# A nanobody against a CHRD domain-containing protein

The surface in question is a patch of strands, loops and a little helix on a CHRD domain-containing protein from a Gemmatimonadaceae bacterium. The binder is a 116-residue nanobody. All structures and binding outcomes here are computed predictions, not measurements.

Target sequence, possibly one domain of the protein: MTPMRVTLPVIALLALAGCGGADGVTAPTRAQGERFSATLIGASVVPANASGSTGSISFQAASDSTLAFSLSVSNMSGITQAHLHTAAAGVNGATLVWLLPVNGTAAQPASVELSGVIAIGDVDPTWVRGTPRLAMDSVKTLLRAGRLYVDVHSSTFVNGEIRGQVAKLP

Starting nanobody: EVQLQASGGGLVQAGGSLRLSCAASRSVRLFIYMGWYRQAPGKQRELVASISFDGSTNYPDSVKGRFAISRDNAENTVYLQMNSLKPEDTAVYYCNTRDIFGKDFWGQGTQVTVSS

Modelled complex:
Amino acid sequence: MTPMRVTLPVIALLALAGCGGADGVTAPTRAQGERFSATLIGASVVPANASGSTGSISFQAASDSTLAFSLSVSNMSGITQAHLHTAAAGVNGATLVWLLPVNGTAAQPASVELSGVIAIGDVDPTWVRGTPRLAMDSVKTLLRAGRLYVDVHSSTFVNGEIRGQVAKLP
Amino acid sequence: EVQLQASGGGLVQAGGSLRLSCAASRSVRLFIYMGWYRQAPGKQRELVASISFDGSTNYPDSVKGRFAISRDNAENTVYLQMNSLKPEDTAVYYCNTRDIFGKDFWGQGTQVTVSS
């Protein structure tokens, strides 16, 4: 059975901005699609750490070829990068997508303590790393299977400060 | 790559209002510092409004009380509401943002013309 690559033109973004002061939780008029989330904590990093910082991420399948996300942290300093990785819970795996920075290069640490949204965007096929590069349908299959995790790195925790396995929402 | 799109400029009569917006297209970053600057012909570019991550705002006296900056972190967008416009507000307006890593990004300018 030959794997099918589906390359669809990007659908125009939904322009129905519902709320200025809220995150994306109040915009049910966006494209309907599967939703996923993770809570990120130091205890879920491998090996675990005692960081008091936390985070959360949401994903929504915005189209056949895109995956919208919003990544937030609480009380986190020195942020350098954030990724989506391929692995089961408790296992470290390869970087699949750089969520922050988009160019795939670790940044100089953020200079202040941050709480709130640190990254939002629409993951598309050009963001996916690997050889061979996975199609977005495969990425979504891995999300459904619980085989992807998100982490956020900092200058203090260069190998990851907070981490969470991504789960499908009902 | 981050692209900034400024919009909302145009021609308006004195006393009128305009709302400028600046969105980072397809951006995955939170802006720590966002600002609007303006440059009139033959003048240096000057700060018009800024907003930091914690929501603190800053305005020069020339626009204080008339202009308001705001941000929508969920849409990665900053706005400038300009009220009670005067002919001396005529300029090209530029947006600027600084990501969480301290890197600056600038938008293309948008012309604001206030007729008397």
């Amino acid at each position: 059975m030959t794997p099918m690559r589906v390359t669809l033109p990007v659908i125009a973004l939904l322009a129905l901005a519902g709320c200025g002061g809220a995150d994306g939780v109040t915009a049910p008029t966006r494209a309907q699609g599967e939703r996923f989330s993770a809570t990120l904590i130091g205890a879920s990093v491998v090996p675990a750490n005692a960081s008091g910082s936390t985070g959360s991420i949401s994903f929504q399948a915005a189209s056949d070829s895109t995956l919208a996300f919003s990544l937030s942290v609480s009380n986190m300093s020195g942020i350098t990068q954030a990724h989506l990785h391929t692995a089961a819970a408790g296992v470290n795996g390869a970087t699949l997508v750089w969520l922050l920075p988009v160019n795939g290069t670790a940044a100089q640490p953020a200079s202040v303590e941050l709480s709130g949204v640190i990254a939002i965007g629409d993951v598309d096929p050009t963001w996916v790393r690997g050889t061979p590069r996975l199609a977005m349908d495969s990425v979504k299959t891995l999300l459904r299977a619980g085989r992807l995790y998100v982490d956020v790195h900092s200058s203090t925790f260069v190998n990851g400060e907070i981490r969470g396995q991504v789960a499908k929402l009902p | 790559e981050v692209q900034l799109q400024a919009s909302g400029g145009g021609l308006v009569q004195a006393g009128g209002s305009l709302r400028l917006s600046c969105a980072a297209s397809r951006s995955v970053r939170l802006f720590i510092y966002m600002g609007w600057y303006r440059q009139a012909p033959g003048k240096q570019r000057e700060l018009v409004a800024s907003i930091s991550f914690d929501g603190s705002t800053n305005y020069p006296d020339s626009v204080k009380g008339r202009f308001a900056i705001s941000r929508d972190n969920a849409e990665n967008t900053v706005y400038l509401q300009m009220n009670s416009l005067k002919p001396e507000d005529t300029a090209v307006y530029y947006c600027n943002t600084r990501d969480i890593f301290g890197k600056d990004f600038w938008g293309q300018g948008t012309q604001v013309t206030v007729s008397s």

Numbering runs sequentially along each chain, without an antibody scheme. Each variant is built on the best design so far, called the template.

## CDR1 and CDR3

Relative to the starting template, S27L+V28E makes the predicted interaction weaker. Neither design has a reliable placement on the target, so contacts cannot explain the effect of these CDR1 changes.

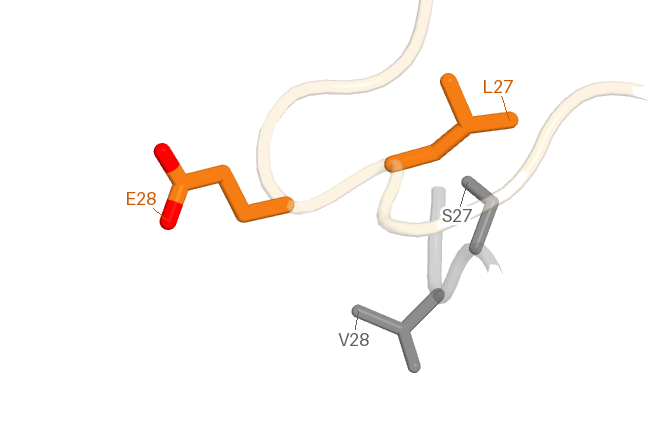
S27L+V28E, with old side chains gray and new ones orange; target residues, blue elsewhere, are too distant to draw. The close-ups each come from a single predicted structure, whose polar contacts are dashed; the text goes by what most predictions agree on, which may be fewer bonds.

The predicted interface for R29N+K103W is far better than the template's. The nanobody now settles on a defined site. In CDR1, N29 lies against target L100 and P101 and hydrogen-bonds to the backbone of target V102, while W103 in CDR3 rests on target P101. Removing two positive charges plausibly suits this apolar patch, though neither change is tested alone. This becomes the template.

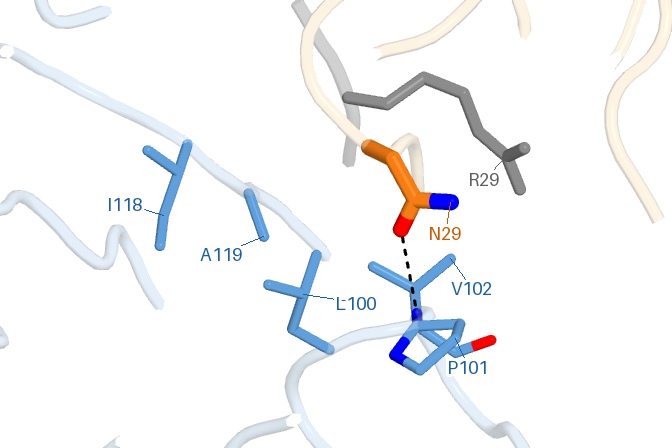
R29N beside target L100, P101, V102, I118 and A119.

The R26K+I100M variant is likely to bind far less avidly than the template. Binder R26 forms a salt bridge with target D122, and binder I100 touches target L100 and L114. With both replaced, no dependable binding mode remains, and either change could be responsible.

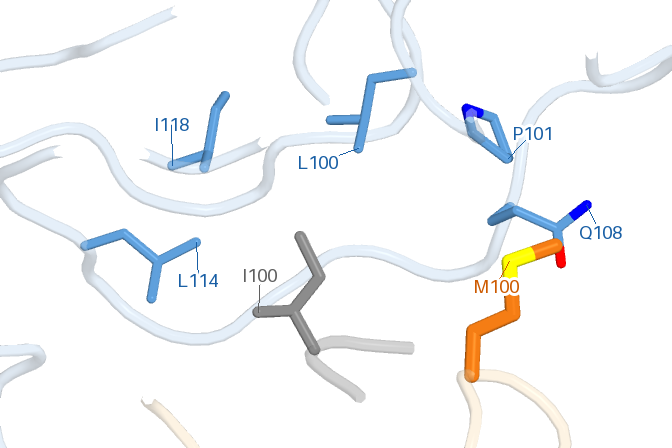
I100M near target L100, P101, Q108, L114 and I118.

When I100M+D104E is applied, binding should strengthen. Binder M100 keeps isoleucine's contacts with target L100 and L114 and also reaches I79 and I118, while binder L30 gains contact with target L114. Binder position 104 makes no lasting contact before or after.

The longer, flexible methionine probably fills this hydrophobic patch better, although D104E may contribute indirectly. That casts suspicion on R26K in the previous variant, where lysine keeps the charge but lacks arginine's broad hydrogen-bonding group. I100M+D104E is carried forward.

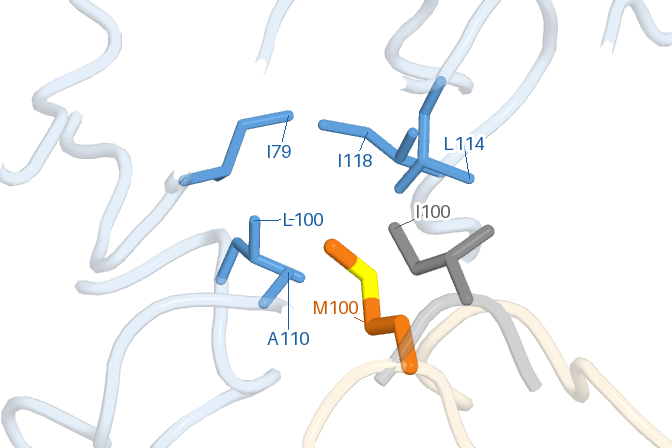
I100M among target I79, L100, A110, L114 and I118.

Next is N29F+W103K, and predicted affinity worsens sharply. The template's N29 hydrogen-bonds to the backbone of target V102, and its W103 contacts target P101 and A107. Phenylalanine cannot make that side-chain bond, and lysine offers no aromatic face. Either loss could explain why the variant has no clear placement.

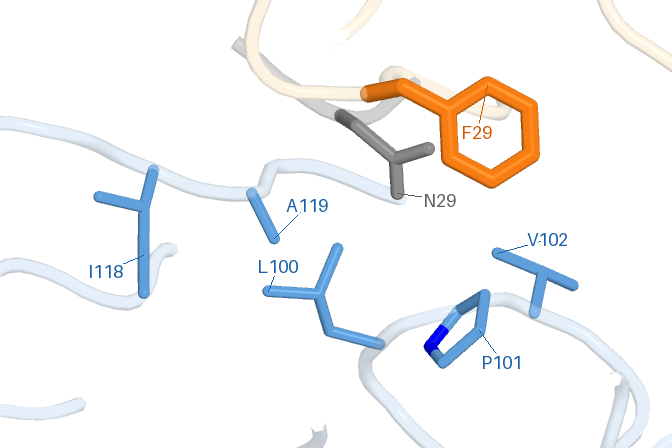
N29F with target L100, P101, V102, I118 and A119.

Relative to the template, L30W+M100I makes the predicted interaction much weaker. Binder L30 and M100 both meet target L114 and I118, and L30 also pairs with the I118 backbone. The variant loses this defined arrangement. Since an earlier template docks with isoleucine at 100, crowding by tryptophan is the likelier cause.

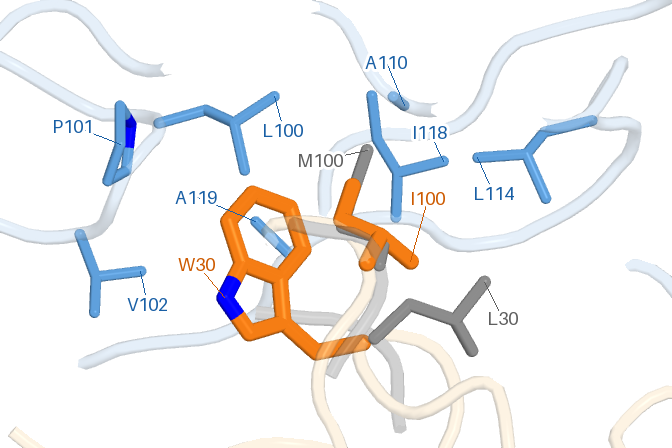
L30W+M100I near target L100, P101, L114 and I118.

## CDR1 and CDR2

The modelled interface for V28L+F53I is far worse than the template's. Binder V28 lies against target I120, with a hydrogen bond between their backbones, and F53 in CDR2 touches target M4, V6, L8 and L114. The variant cannot be placed reliably despite remaining hydrophobic, suggesting that shape matters at one or both positions.

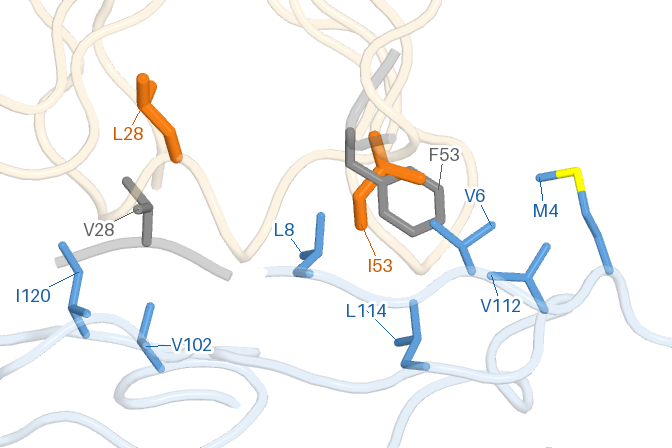
V28L+F53I with target M4, V6, L8, L114 and I120.

The V28F+F53A variant is likely to bind much less avidly than the template. Again no clear complex emerges. A ring at binder position 28 may disturb the pairing with target I120, which strand-favoring valine suits, while alanine at 53 is probably too short to reach the target's N-terminal residues.

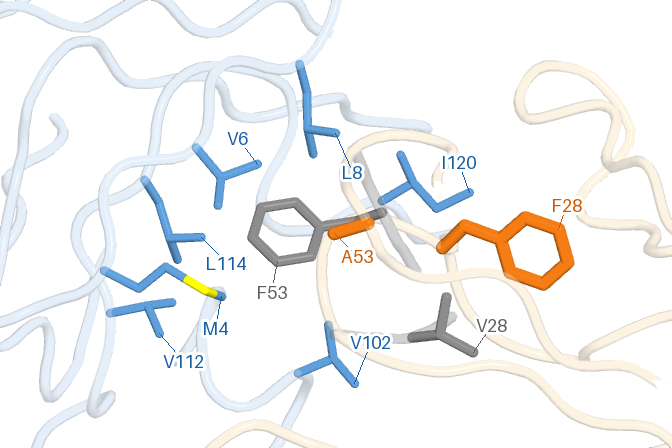
V28F+F53A with target M4, V6, L8, L114 and I120.

With N29S+F53Y applied, binding should weaken greatly. Serine offers less surface than asparagine to target L100 and P101, and tyrosine brings a hydroxyl into the apolar surroundings of binder F53. These are only possible causes, since the variant's position on the target is uncertain.

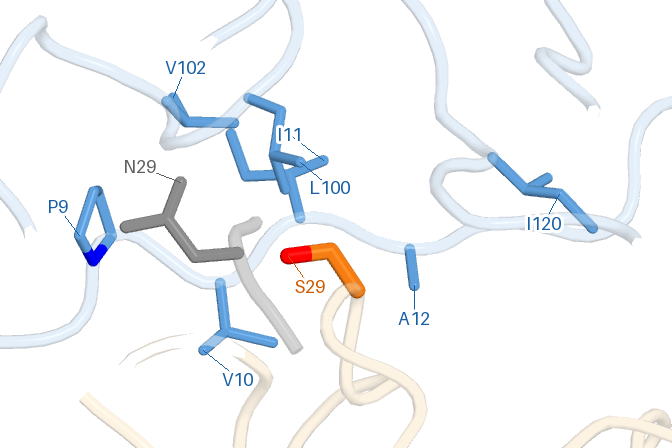
N29S with target P9, V10, I11, A12, L100, V102 and I120.

## The target's strand and neighboring loops

For S27V+L30F, predicted affinity falls steeply. Binder V27 still touches target W127 and adds V102, but loses serine's hydrogen bond to the D122 backbone. Binder F30 retains leucine's contacts and adds target L8. The nanobody shifts, however, and gives up the packing of V28 against target I120 and of W103 against target P101 and A107. The added hydrophobic contacts apparently fail to repay these losses.

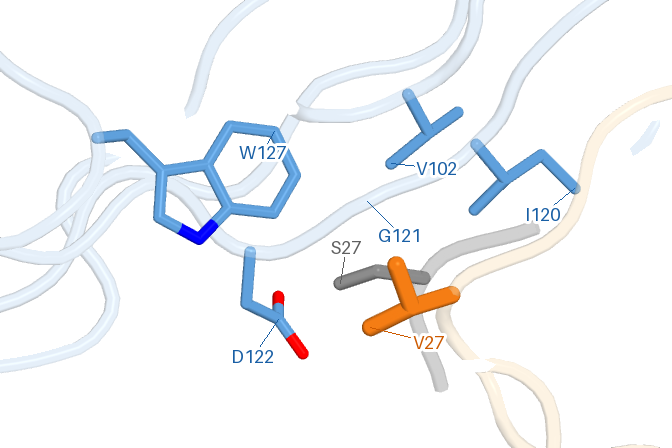
S27V beside target V102, I120, G121, D122 and W127.

Relative to the template, F31L+G102N makes the predicted interaction stronger. Neither binder position holds a steady target contact, before or after. Nearby, binder F101 and W103 trade contact with target A107 for Q108, and W103 gains a hydrogen bond to that glutamine. The benefit seems indirect, perhaps through loop shape, and cannot be assigned to either change alone. Both join the template.

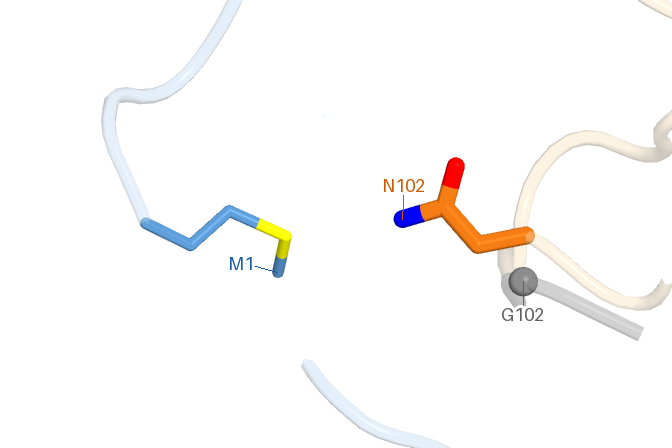
G102N with target M1.

The computed interface for R26L+S27L is far poorer than the template's. Binder R26 and S27 hold target D122 by its side chain and backbone respectively. Leucine side chains can supply neither the salt bridge nor the hydrogen bond, which may be why no reliable docking remains.

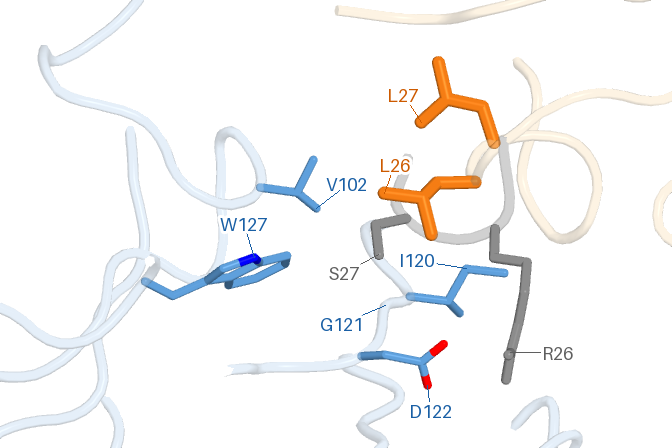
R26L+S27L near target V102, I120, G121, D122 and W127.

## The rim and center of the site

The Y33F+N102I variant is likely to bind far less avidly than the template. Binder Y33 touches target M4, and binder N102 has no steady partner, yet the variant loses its defined placement. These sparse contacts do not explain so large an effect.

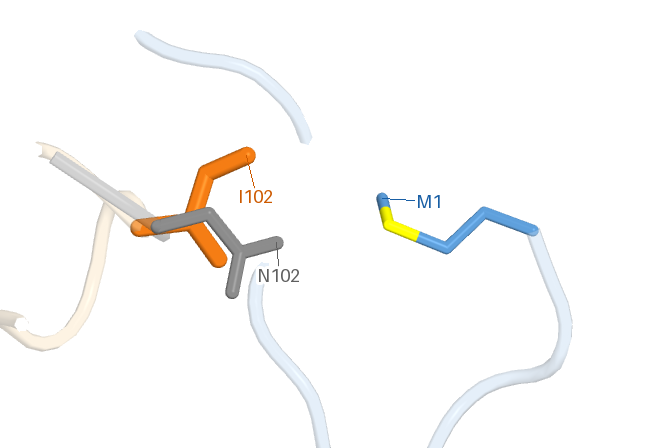
N102I with target M1.

When N29S+F53W is applied, binding should weaken considerably. Binder S29 keeps the hydrogen bond to target V102 but no longer lies against L100 and P101. Binder W53 meets target M4 and V6 in place of L8. The nanobody shifts, and its F101 and W103 return from target Q108 to A107. Asparagine may therefore matter for its fit as well as its hydrogen bond, though the larger ring at 53 could also drive the shift.

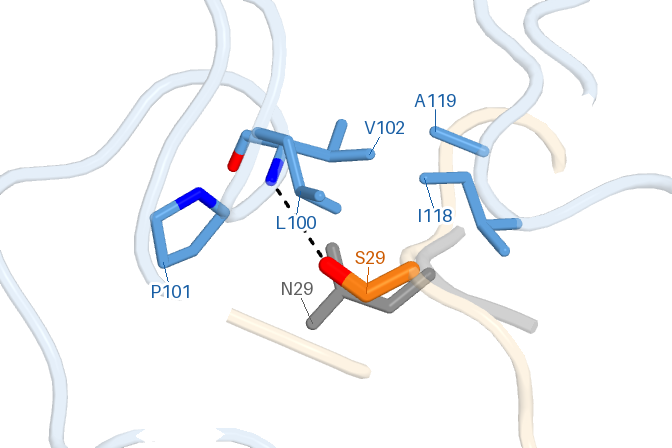
N29S beside target L100, P101, V102, I118 and A119.

With N29D+W103K, expected affinity drops sharply, and the binding mode becomes uncertain. Aspartate matches asparagine in size but lacks its hydrogen-bond donor and would put a charge near target L100 and P101. Lysine removes the indole that rests on target Q108. Either could account for the decline.

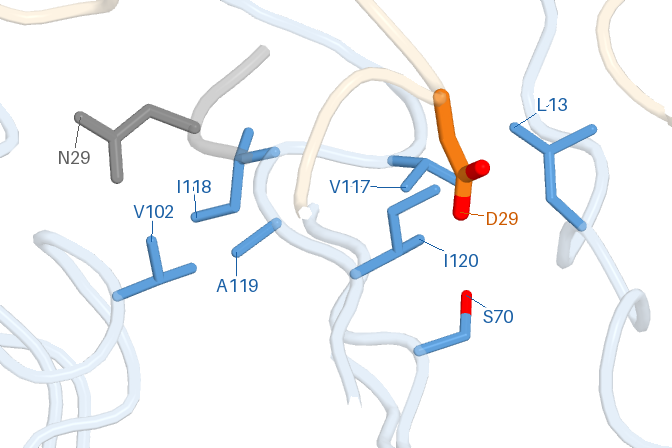
N29D with target L13, S70, V102 and V117 through I120.

Relative to the template, R26L+M100F makes the predicted interaction far weaker, leaving no dependable placement. Leucine forfeits the salt bridge to target D122, and a rigid ring may fit less well than methionine among target I79, L100, L114 and I118. The two effects cannot be separated.

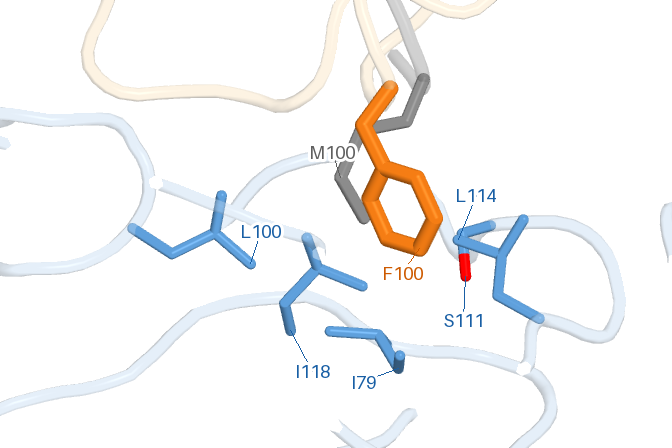
M100F among target I79, L100, S111, L114 and I118.

## The whole interface

The best design carries R29N+F31L+I100M+G102N+K103W+D104E. It is predicted to bind far better than the start, with a confidently modelled interface.

Final sequence: EVQLQASGGGLVQAGGSLRLSCAASRSVNLLIYMGWYRQAPGKQRELVASISFDGSTNYPDSVKGRFAISRDNAENTVYLQMNSLKPEDTAVYYCNTRDMFNWEFWGQGTQVTVSS

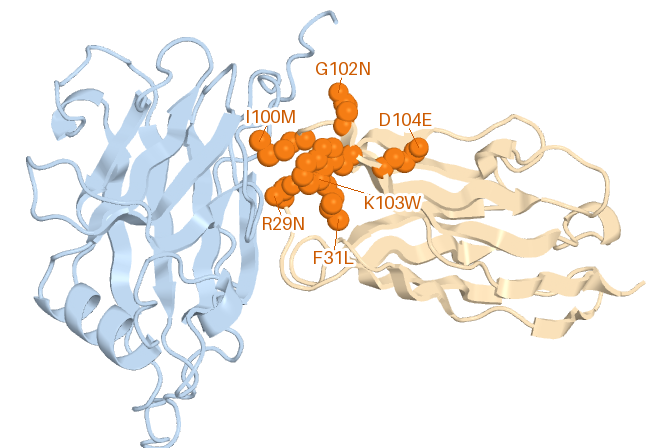
The final complex, with the target pale blue, the binder pale orange and side chains that differ from the start as orange spheres.

The predictions favor a CDR1 that runs along the target's strand, with binder V28 and L30 pairing backbones with target I120 and I118 and supplying modest aliphatic side chains. Polar binder residues secure this stretch: arginine at 26 and serine at 27 for target D122, and asparagine at 29 for the backbone of target V102.

In CDR3, they favor flexible methionine at 100 for the hydrophobic patch, followed by aromatics: F101 against target T80, L100, P101 and Q108, and W103 against target Q108. Binder Y33 and F53 cover target M4 and L8, while any help from binder L31, N102 and E104 appears indirect.

Because the changes come in pairs, individual preferences remain inferences. Overall, the predictions argue against bulky rings at binder positions 28, 30 and 100, charge at 29, lysine at 103, replacing F53, and trading CDR1's polar contacts for hydrophobic bulk.